Side-chain requirements of a minibinder against the dehydratase CTB10

The site on CTB10, a dehydratase from Mycosphaerellaceae, posed a problem of mixed chemistry. A helical stretch presented leucine, isoleucine, proline and phenylalanine among charged side chains, and an adjoining loop offered polar groups and exposed backbone. A binder had to cover the nonpolar surface while leaving the polar groups either paired or open to water. All structures and binding outcomes described here were predicted by computation, and none was measured in an assay.

Target sequence: MGSIGEPNRLLCWSIYVTKKPDQSEEDHHNHVSKVNAPMMIPFLKKYGIVRYTVKHNDAHSKPKQAALMAGQPEENVLAYDTVFEMIVKDIESIQTMQKDEEFLRTTIPDHFNFADMTRSKGSLTWIEEFTF

Starting minibinder, 67 residues: MTEEEEFEKMKEMYQELLEKLEEESEKRPEKVKKLEEKFKKMREALDKKDFLAFIKTMMSVLAELNK

Predicted starting complex, target first:
Amino acid sequence: MGSIGEPNRLLCWSIYVTKKPDQSEEDHHNHVSKVNAPMMIPFLKKYGIVRYTVKHNDAHSKPKQAALMAGQPEENVLAYDTVFEMIVKDIESIQTMQKDEEFLRTTIPDHFNFADMTRSKGSLTWIEEFTF
Amino acid sequence: MTEEEEFEKMKEMYQELLEKLEEESEKRPEKVKKLEEKFKKMREALDKKDFLAFIKTMMSVLAELNK
Repeated sequence: MGSIGEPNRLLCWSIYVTKKPDQSEEDHHNHVSKVNAPMMIPFLKKYGIVRYTVKHNDAHSKPKQAALMAGQPEENVLAYDTVFEMIVKDIESIQTMQKDEEFLRTTIPDHFNFADMTRSKGSLTWIEEFTF
Repeated sequence: MTEEEEFEKMKEMYQELLEKLEEESEKRPEKVKKLEEKFKKMREALDKKDFLAFIKTMMSVLAELNK
């Protein structure tokens, strides 16, 4: 008999970011790709983050999203420019990283270079993956 | 970053959040007293050029602003 306690589920912590109002879309996404996301790499390795993705919402995606939801009101579309996603086994990895003094000195202040910090939103979910 | 770069960054972040406080005081004046107390701690860290203390107090300010 296989004893099954809880499923071994991965968690996804998502941070939805809005660009600074005076920053161009291109500059926002370039800073994220070329500066902010790369500075995360050492911390992702140090704290055992399973997967890290950055989702860009810009001119490559916005017209296509509008086509998918043609005729729907604006409030039916999430308002964000970038989503950072970290997949972890346990939230302790994230909590410990957030107390790391070098993380606080480097990564956190850099958000003021590309994000409106008063509009960020977060979610924590578990993931189920289906292959096909 | 050098100490000079940290100090300039602290001033920049402080000013940006101060502008948000002014906006919030018009919309939700009941939050202002608690926000001002947190801003005082953030300003004390700025005056001491204590970057880590500044970041920690700044995160507390952001949490309150976003309630």

The binder met the site with its first and third helices. The first ran past target P109 and F112, while the third lay against target L104 and I108 and reached the loop at M117 and T118. Each mutant was built on, and compared with, the best design so far, here called the working design. All substitutions were in the binder, and all residues numbered above 67 belonged to the target. Both chains had a K20, so its chain is always specified.

(1) The first mutant carried K9->M/I55->F. Binder K9 had rested on target P109 and hydrogen-bonded to N113, while I55 had sat among L104, I108 and P109. Predicted affinity declined steeply from that of the starting design, which was retained. The mutant could not be placed reliably on the target, so its contacts were unknown. A lost hydrogen bond or crowding by the larger ring could have been responsible.

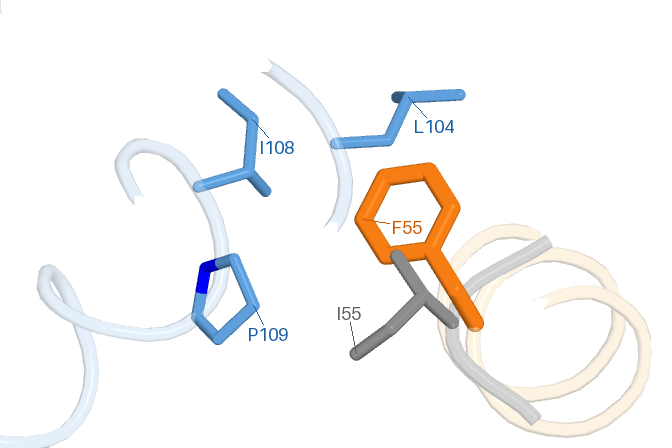
Binder I55->F beside target L104, I108 and P109, with the old side chain in gray, the new one in orange and target residues in blue. Only one of the repeated predictions is pictured each time, with dashes for its possible hydrogen bonds; only those that persist from model to model count as bonds in the text.

(2) In F51->H/L52->V, the phenylalanine had lain against target R105 and P109, and the leucine against E101 and L104. The pair seemed to hurt modelled binding severely. H51 kept only R105 and V52 only E101. Each position had thus lost its nonpolar partner, which suggested that a more polar ring and a shorter branch covered the target helix poorly.

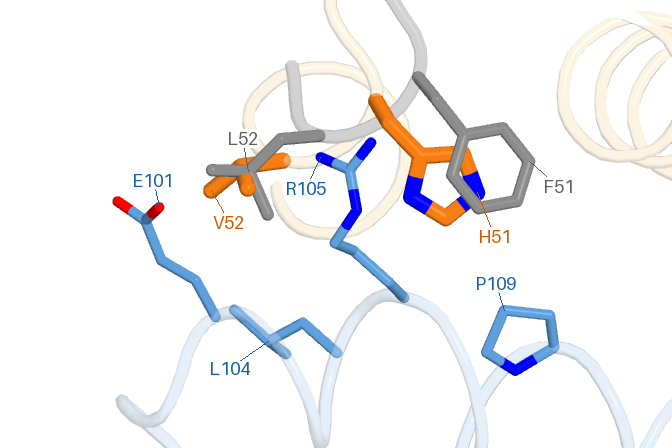
Binder F51->H/L52->V with target E101, L104, R105 and P109.

(3) L17->I/K56->R altered a leucine touching target F112 and a lysine touching L104. The mutant's computed affinity was higher, and it became the working design. I17 and R56 kept the same partners, while binder L52 gained a contact with target R105. A closer fit of the third helix may have contributed, although the contacts did not reveal which substitution mattered.

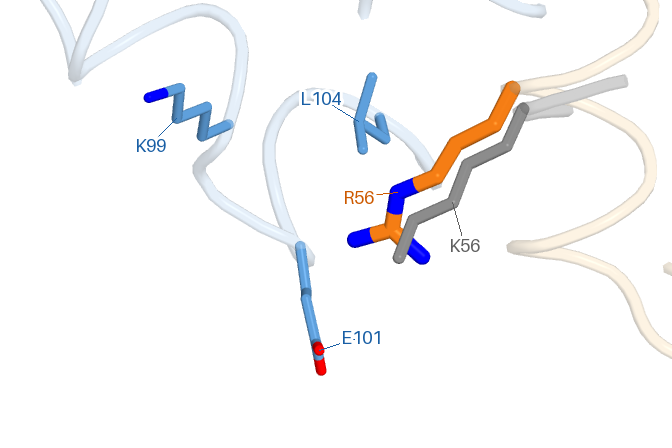
Binder K56->R with target K99, E101 and L104.

(4) E16->L/N66->Q replaced two polar residues. E16 had formed a salt bridge with target K20 and leaned on F112, while N66 had hydrogen-bonded to the M117 backbone and touched T118. Introduced into the working design, the pair was a predicted setback for binding. L16 lost the salt bridge and only grazed F112, and Q66 kept the hydrogen bond but left T118. Either loss could have accounted for the result.

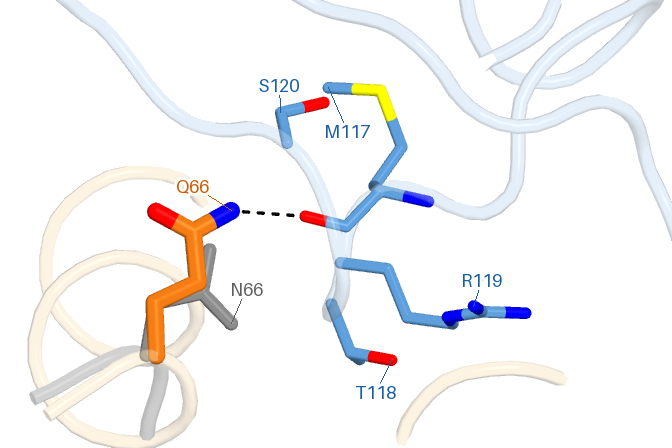
Binder N66->Q with target M117, T118, R119 and S120.

(5) E16->L/L65->M again replaced the partner of target K20 and F112, together with a leucine lying on T118. Following these substitutions, the binder was expected to bind less tightly. L16 and M65 still met F112 and T118, respectively, but the salt bridge was gone and binder L62 lost F112. Nonpolar contact at position 16 apparently did not make up for the charge pair.

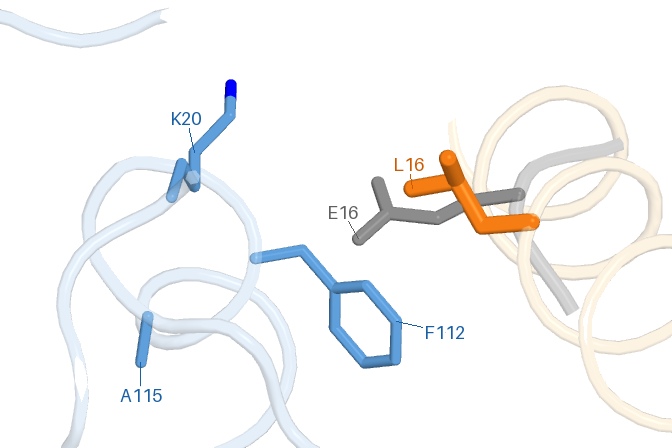
Binder E16->L with target K20, F112 and A115.

(6) In M13->R/F51->M, the original methionine had spanned target P109 and F112, and the phenylalanine R105 and P109. The calculation showed a large decline in affinity. No dependable binding geometry emerged. Placing a charge against two nonpolar rings was a plausible cause, but the loss of the aromatic side chain at position 51 could not be excluded.

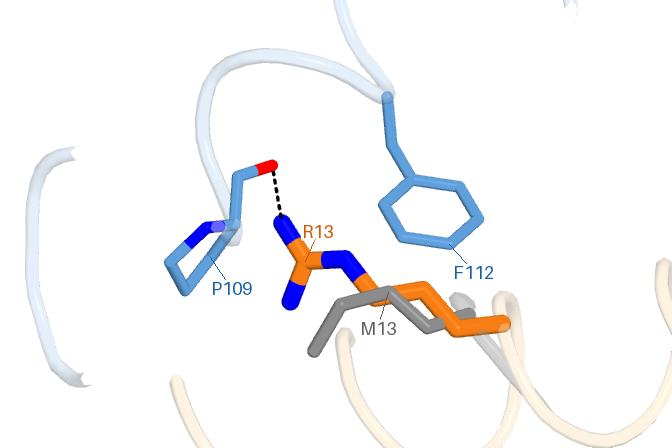
Binder M13->R with target P109 and F112.

(7) E16->L/L52->Y exchanged the glutamate beside target K20 and F112, and the leucine against E101, L104 and R105. These substitutions appeared to harm predicted binding greatly. Y52 hydrogen-bonded to the target K99 backbone but left R105. L16 touched F112 without a salt bridge, and binder I17 and L62 both lost F112. The bulky tyrosine may have unsettled the wider interface at a cost that its hydrogen bond could not repay.

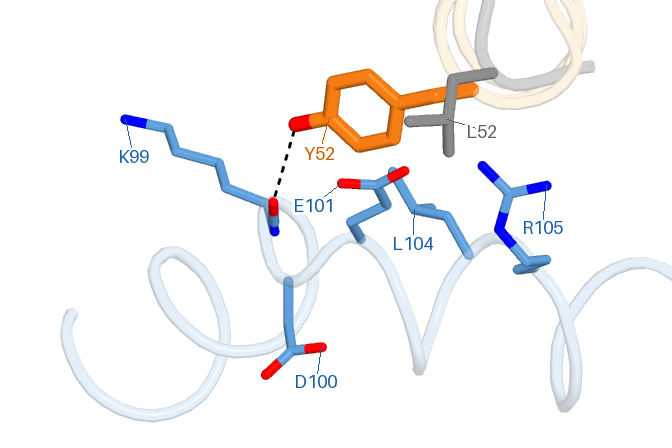
Binder L52->Y with target K99, D100, E101, L104 and R105.

(8) In M1->Q/I55->E, the methionine had only brushed target R105, whereas the isoleucine had contacted L104, I108 and P109. Modelled affinity was lower than that of the working design. Q1 had no lasting partner, and E55 kept L104 and I108 but not P109. Binder R56, M59 and L62 lost their contacts with L104, I108 and F112, respectively. A carboxylate, which is costly to strip of water, probably suited this nonpolar patch poorly.

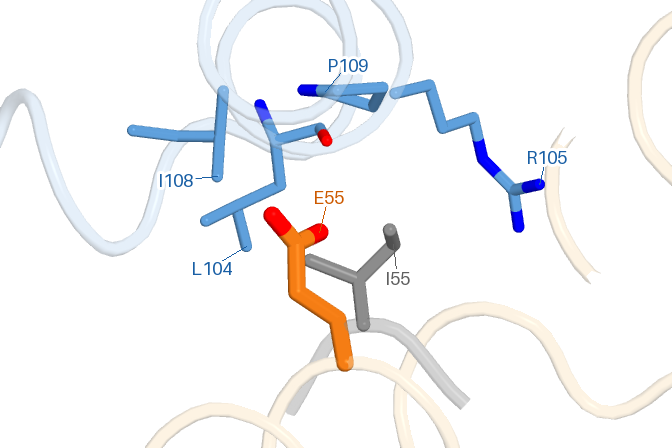
Binder I55->E with target L104, R105, I108 and P109.

(9) M13->L/R56->E changed the methionine across target P109 and F112 and the arginine on L104. In this binder, the pair was a major setback for computed binding. L13 reached only F112, and E56 scarcely met L104. Leucine may have lacked the reach of methionine, and the new negative charge may have been repelled by nearby target E101.

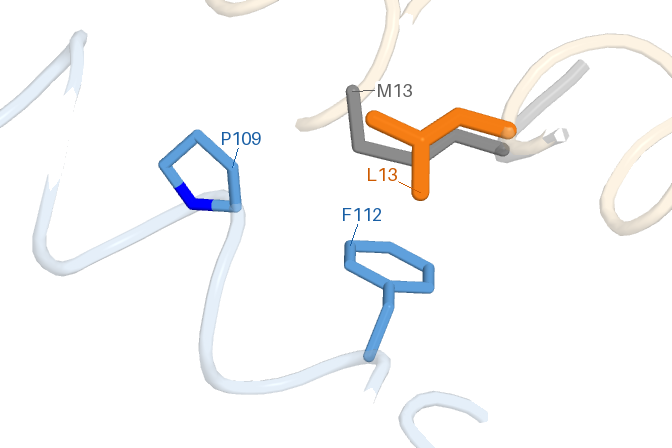
Binder M13->L with target P109 and F112.

(10) K20->R/K67->Q replaced two lysines. Binder K20 had formed a salt bridge with target D116 and touched T118, while the terminal K67 had no regular partner. With these substitutions, the binder was predicted to bind more tightly, and both were carried forward. R20 gave up D116, hydrogen-bonded to the T118 backbone and lay against T118 and R119, while Q67 just brushed K121. Binder E23 gained a salt bridge with R119, and M59 gained Q98 and L104, although I17 lost F112 and I55 lost P109. The E23 carboxylate plausibly offset the repulsion between the two neighbouring arginines.

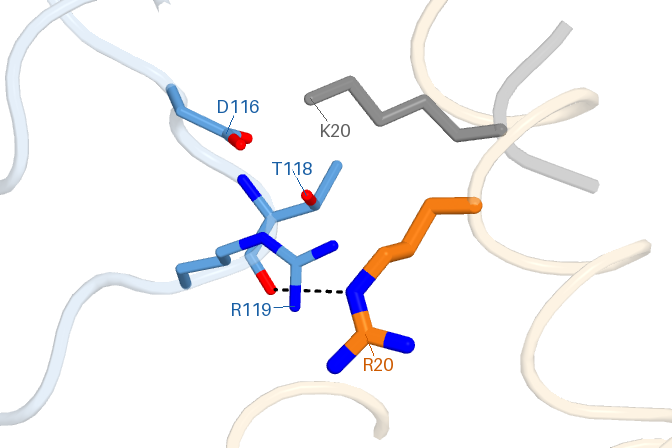
Binder K20->R with target D116, T118 and R119.

(11) E23->L/L52->N removed the glutamate paired with target R119 and the leucine covering E101, L104 and R105. Predicted affinity fell far below that of the new working design. L23 made no stable contact, N52 offered only a hydrogen bond to E101, and binder R20 and M59 lost part of their packing. The loss of the charge pair and the uncovering of L104 probably both contributed.

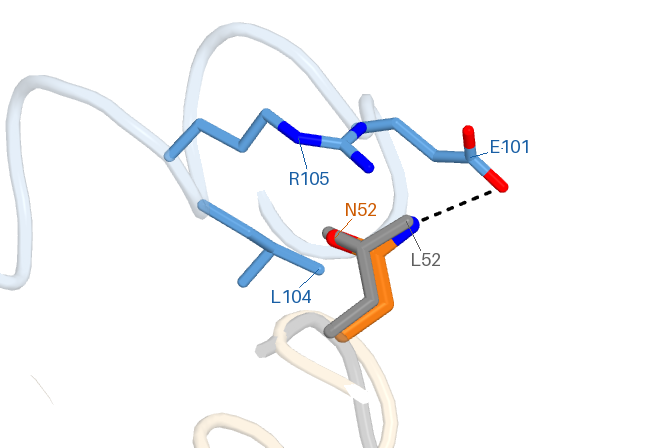
Binder L52->N with target E101, L104 and R105.

(12) In L18->K/I55->V, the leucine had made no persistent contact, and the isoleucine had touched target L104 and I108. The pair seemed not to matter for modelled binding, and the working design was left unchanged. K18 likewise found no partner, and V55 kept both contacts. Position 55 apparently tolerated a slightly smaller side chain that remained branched and nonpolar.

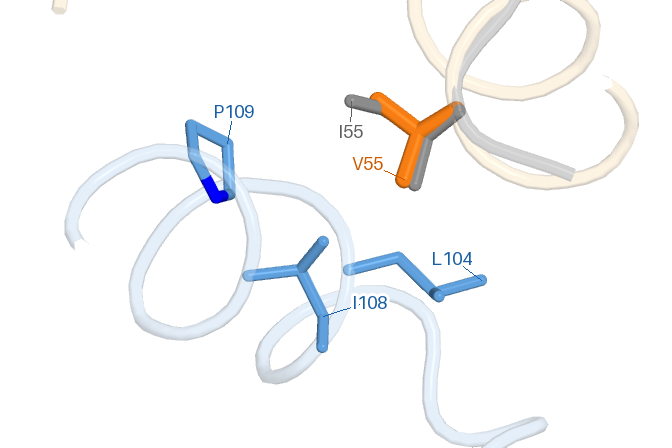
Binder I55->V with target L104, I108 and P109.

(13) L52->K/I55->V again shortened the isoleucine on target L104 and I108, and replaced the leucine on E101, L104 and R105. This mutant's computed affinity was much lower. V55 held its contacts, but K52 touched only E101, binder R56 lost a salt bridge to E101, and M59 left L104. Since the valine had been tolerated in the preceding mutant, the lysine was the likely cause, perhaps because it exposed L104 and disturbed R56.

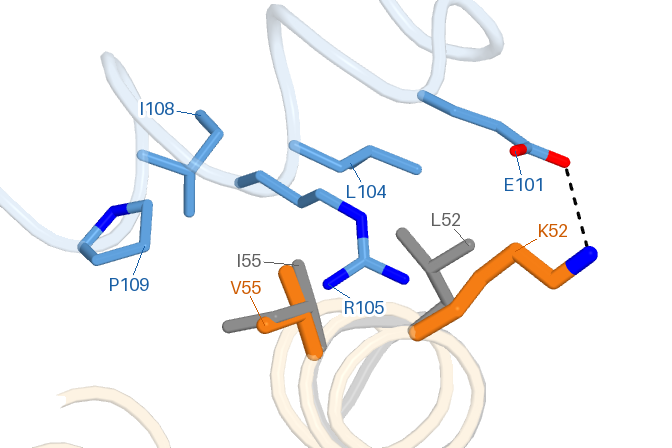
Binder L52->K/I55->V with target E101, L104, R105, I108 and P109.

(14) M13->H/L65->F put rings in place of the methionine on target P109 and F112 and the leucine on T118. Introducing them was a severe setback for predicted binding. H13 hydrogen-bonded to the P109 backbone but left F112, while F65 stayed on T118. The binder shifted, gaining contacts through Y14, I17 and E24 but losing those of E6 with target R105 and of K9 with P109 and N113. The polar imidazole may have been unable to seat the first helix as methionine had.

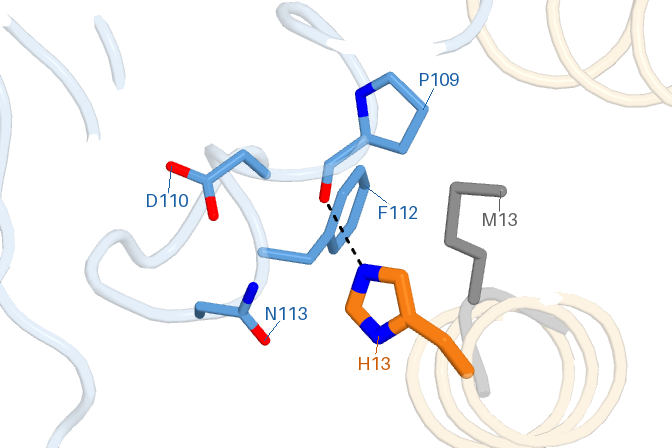
Binder M13->H with target P109, D110, F112 and N113, the old binder superimposed on the new pose.

(15) In R20->W/M59->H, the arginine had engaged target T118 and R119, and the methionine Q98, L104 and I108. After these substitutions, the binder was expected to bind far less tightly. W20 lay on M117 and T118 without the backbone hydrogen bond, and H59 only skimmed Q98. Binder I17 regained F112, but E23 lost its salt bridge and L62 left the target loop. The mutant had probably loosened its hold on helix and loop together.

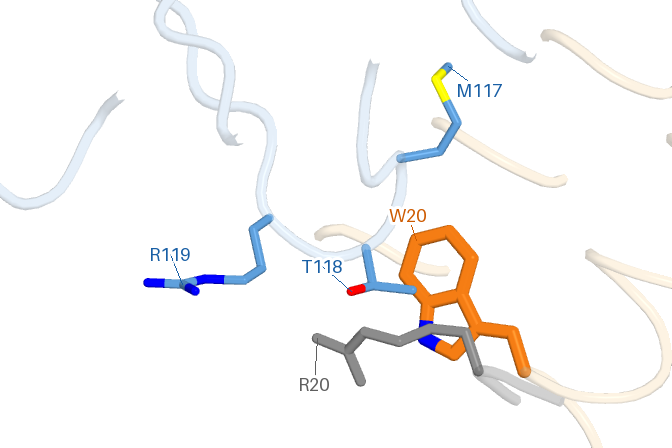
Binder R20->W with target M117, T118 and R119.

(16) R20->K/M59->V restored lysine in place of the arginine on target T118 and R119, and shortened the methionine on Q98, L104 and I108. Affinity was predicted to decline. Binder K20 touched only T118 and V59 hardly reached I108, while E23 lost its salt bridge and N66 its packing against S120. The result was consistent with roles for both the guanidinium group and the length of methionine, but did not separate them.

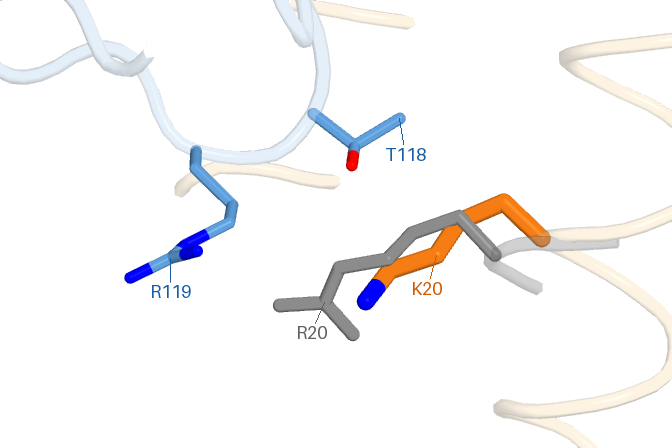
Binder R20->K with target T118 and R119.

(17) E23->D/F51->V shortened the acid paired with target R119 and the residue covering R105 and P109. The pair seemed to impair computed binding. D23 had no consistent partner, and V51 kept only R105. Binder I17 and I55 regained contacts, while R20, R56 and M59 lost others. Aspartate preserved the charge and valine the nonpolar character, so insufficient reach was the likely fault.

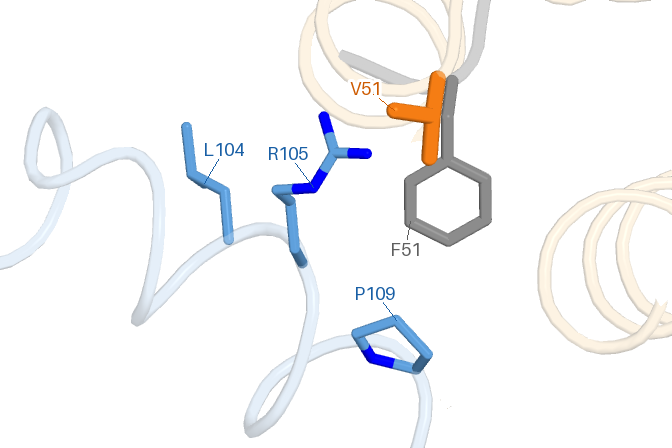
Binder F51->V with target L104, R105 and P109.

(18) In E16->Q/M58->L, both original residues had touched target F112, and the glutamate had also paired with target K20. Predicted affinity was lower than that of the working design. Both new residues kept F112, and Q16 hydrogen-bonded to the M117 backbone, but the salt bridge disappeared and binder R20 no longer packed against R119. As with leucine at position 16, the missing charge offered an explanation, although it was never removed on its own.

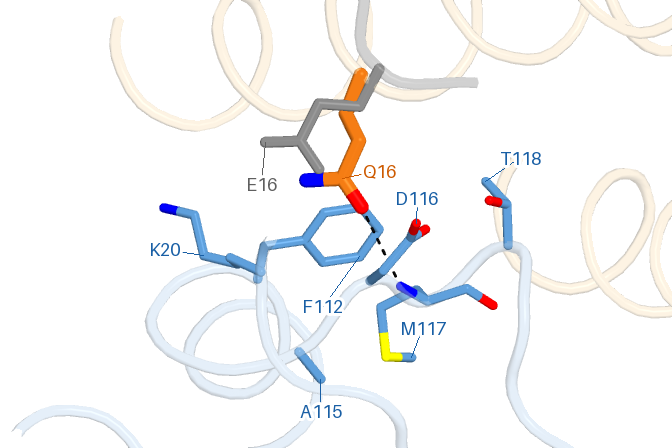
Binder E16->Q with target K20, F112 and M117 among the surrounding residues.

The best design overall was mutant 10, which carried L17->I/K20->R/K56->R/K67->Q. It was predicted to bind far better than the starting design, and its interface was modelled with confidence.

Final sequence: MTEEEEFEKMKEMYQEILERLEEESEKRPEKVKKLEEKFKKMREALDKKDFLAFIRTMMSVLAELNQ

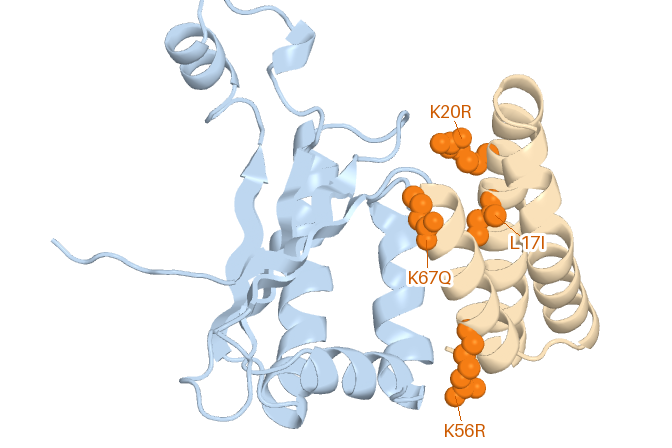
The final complex, with the target in pale blue, the binder in pale orange and the side chains that differ from the start as orange spheres.

Because substitutions came in pairs, the preferences of single positions remained inferences. Taken together, the predictions favored a nonpolar centre of well-matched size: binder methionine 13 across target P109 and F112, phenylalanine 51 reaching P109, leucine 52 on L104, isoleucine or valine 55 on L104 and I108, and a long methionine at 59. Around this centre they favored binder glutamates at 16 and 23, paired with target K20 and R119, and arginines at 20 and 56, engaging the T118 backbone and E101. They disfavored mutants that put charged or polar groups in the centre, placed aromatic bulk at 52 or 55, shortened the side chains at 13, 23, 51, 52 or 59, or neutralized either glutamate, even when a new hydrogen bond formed in exchange.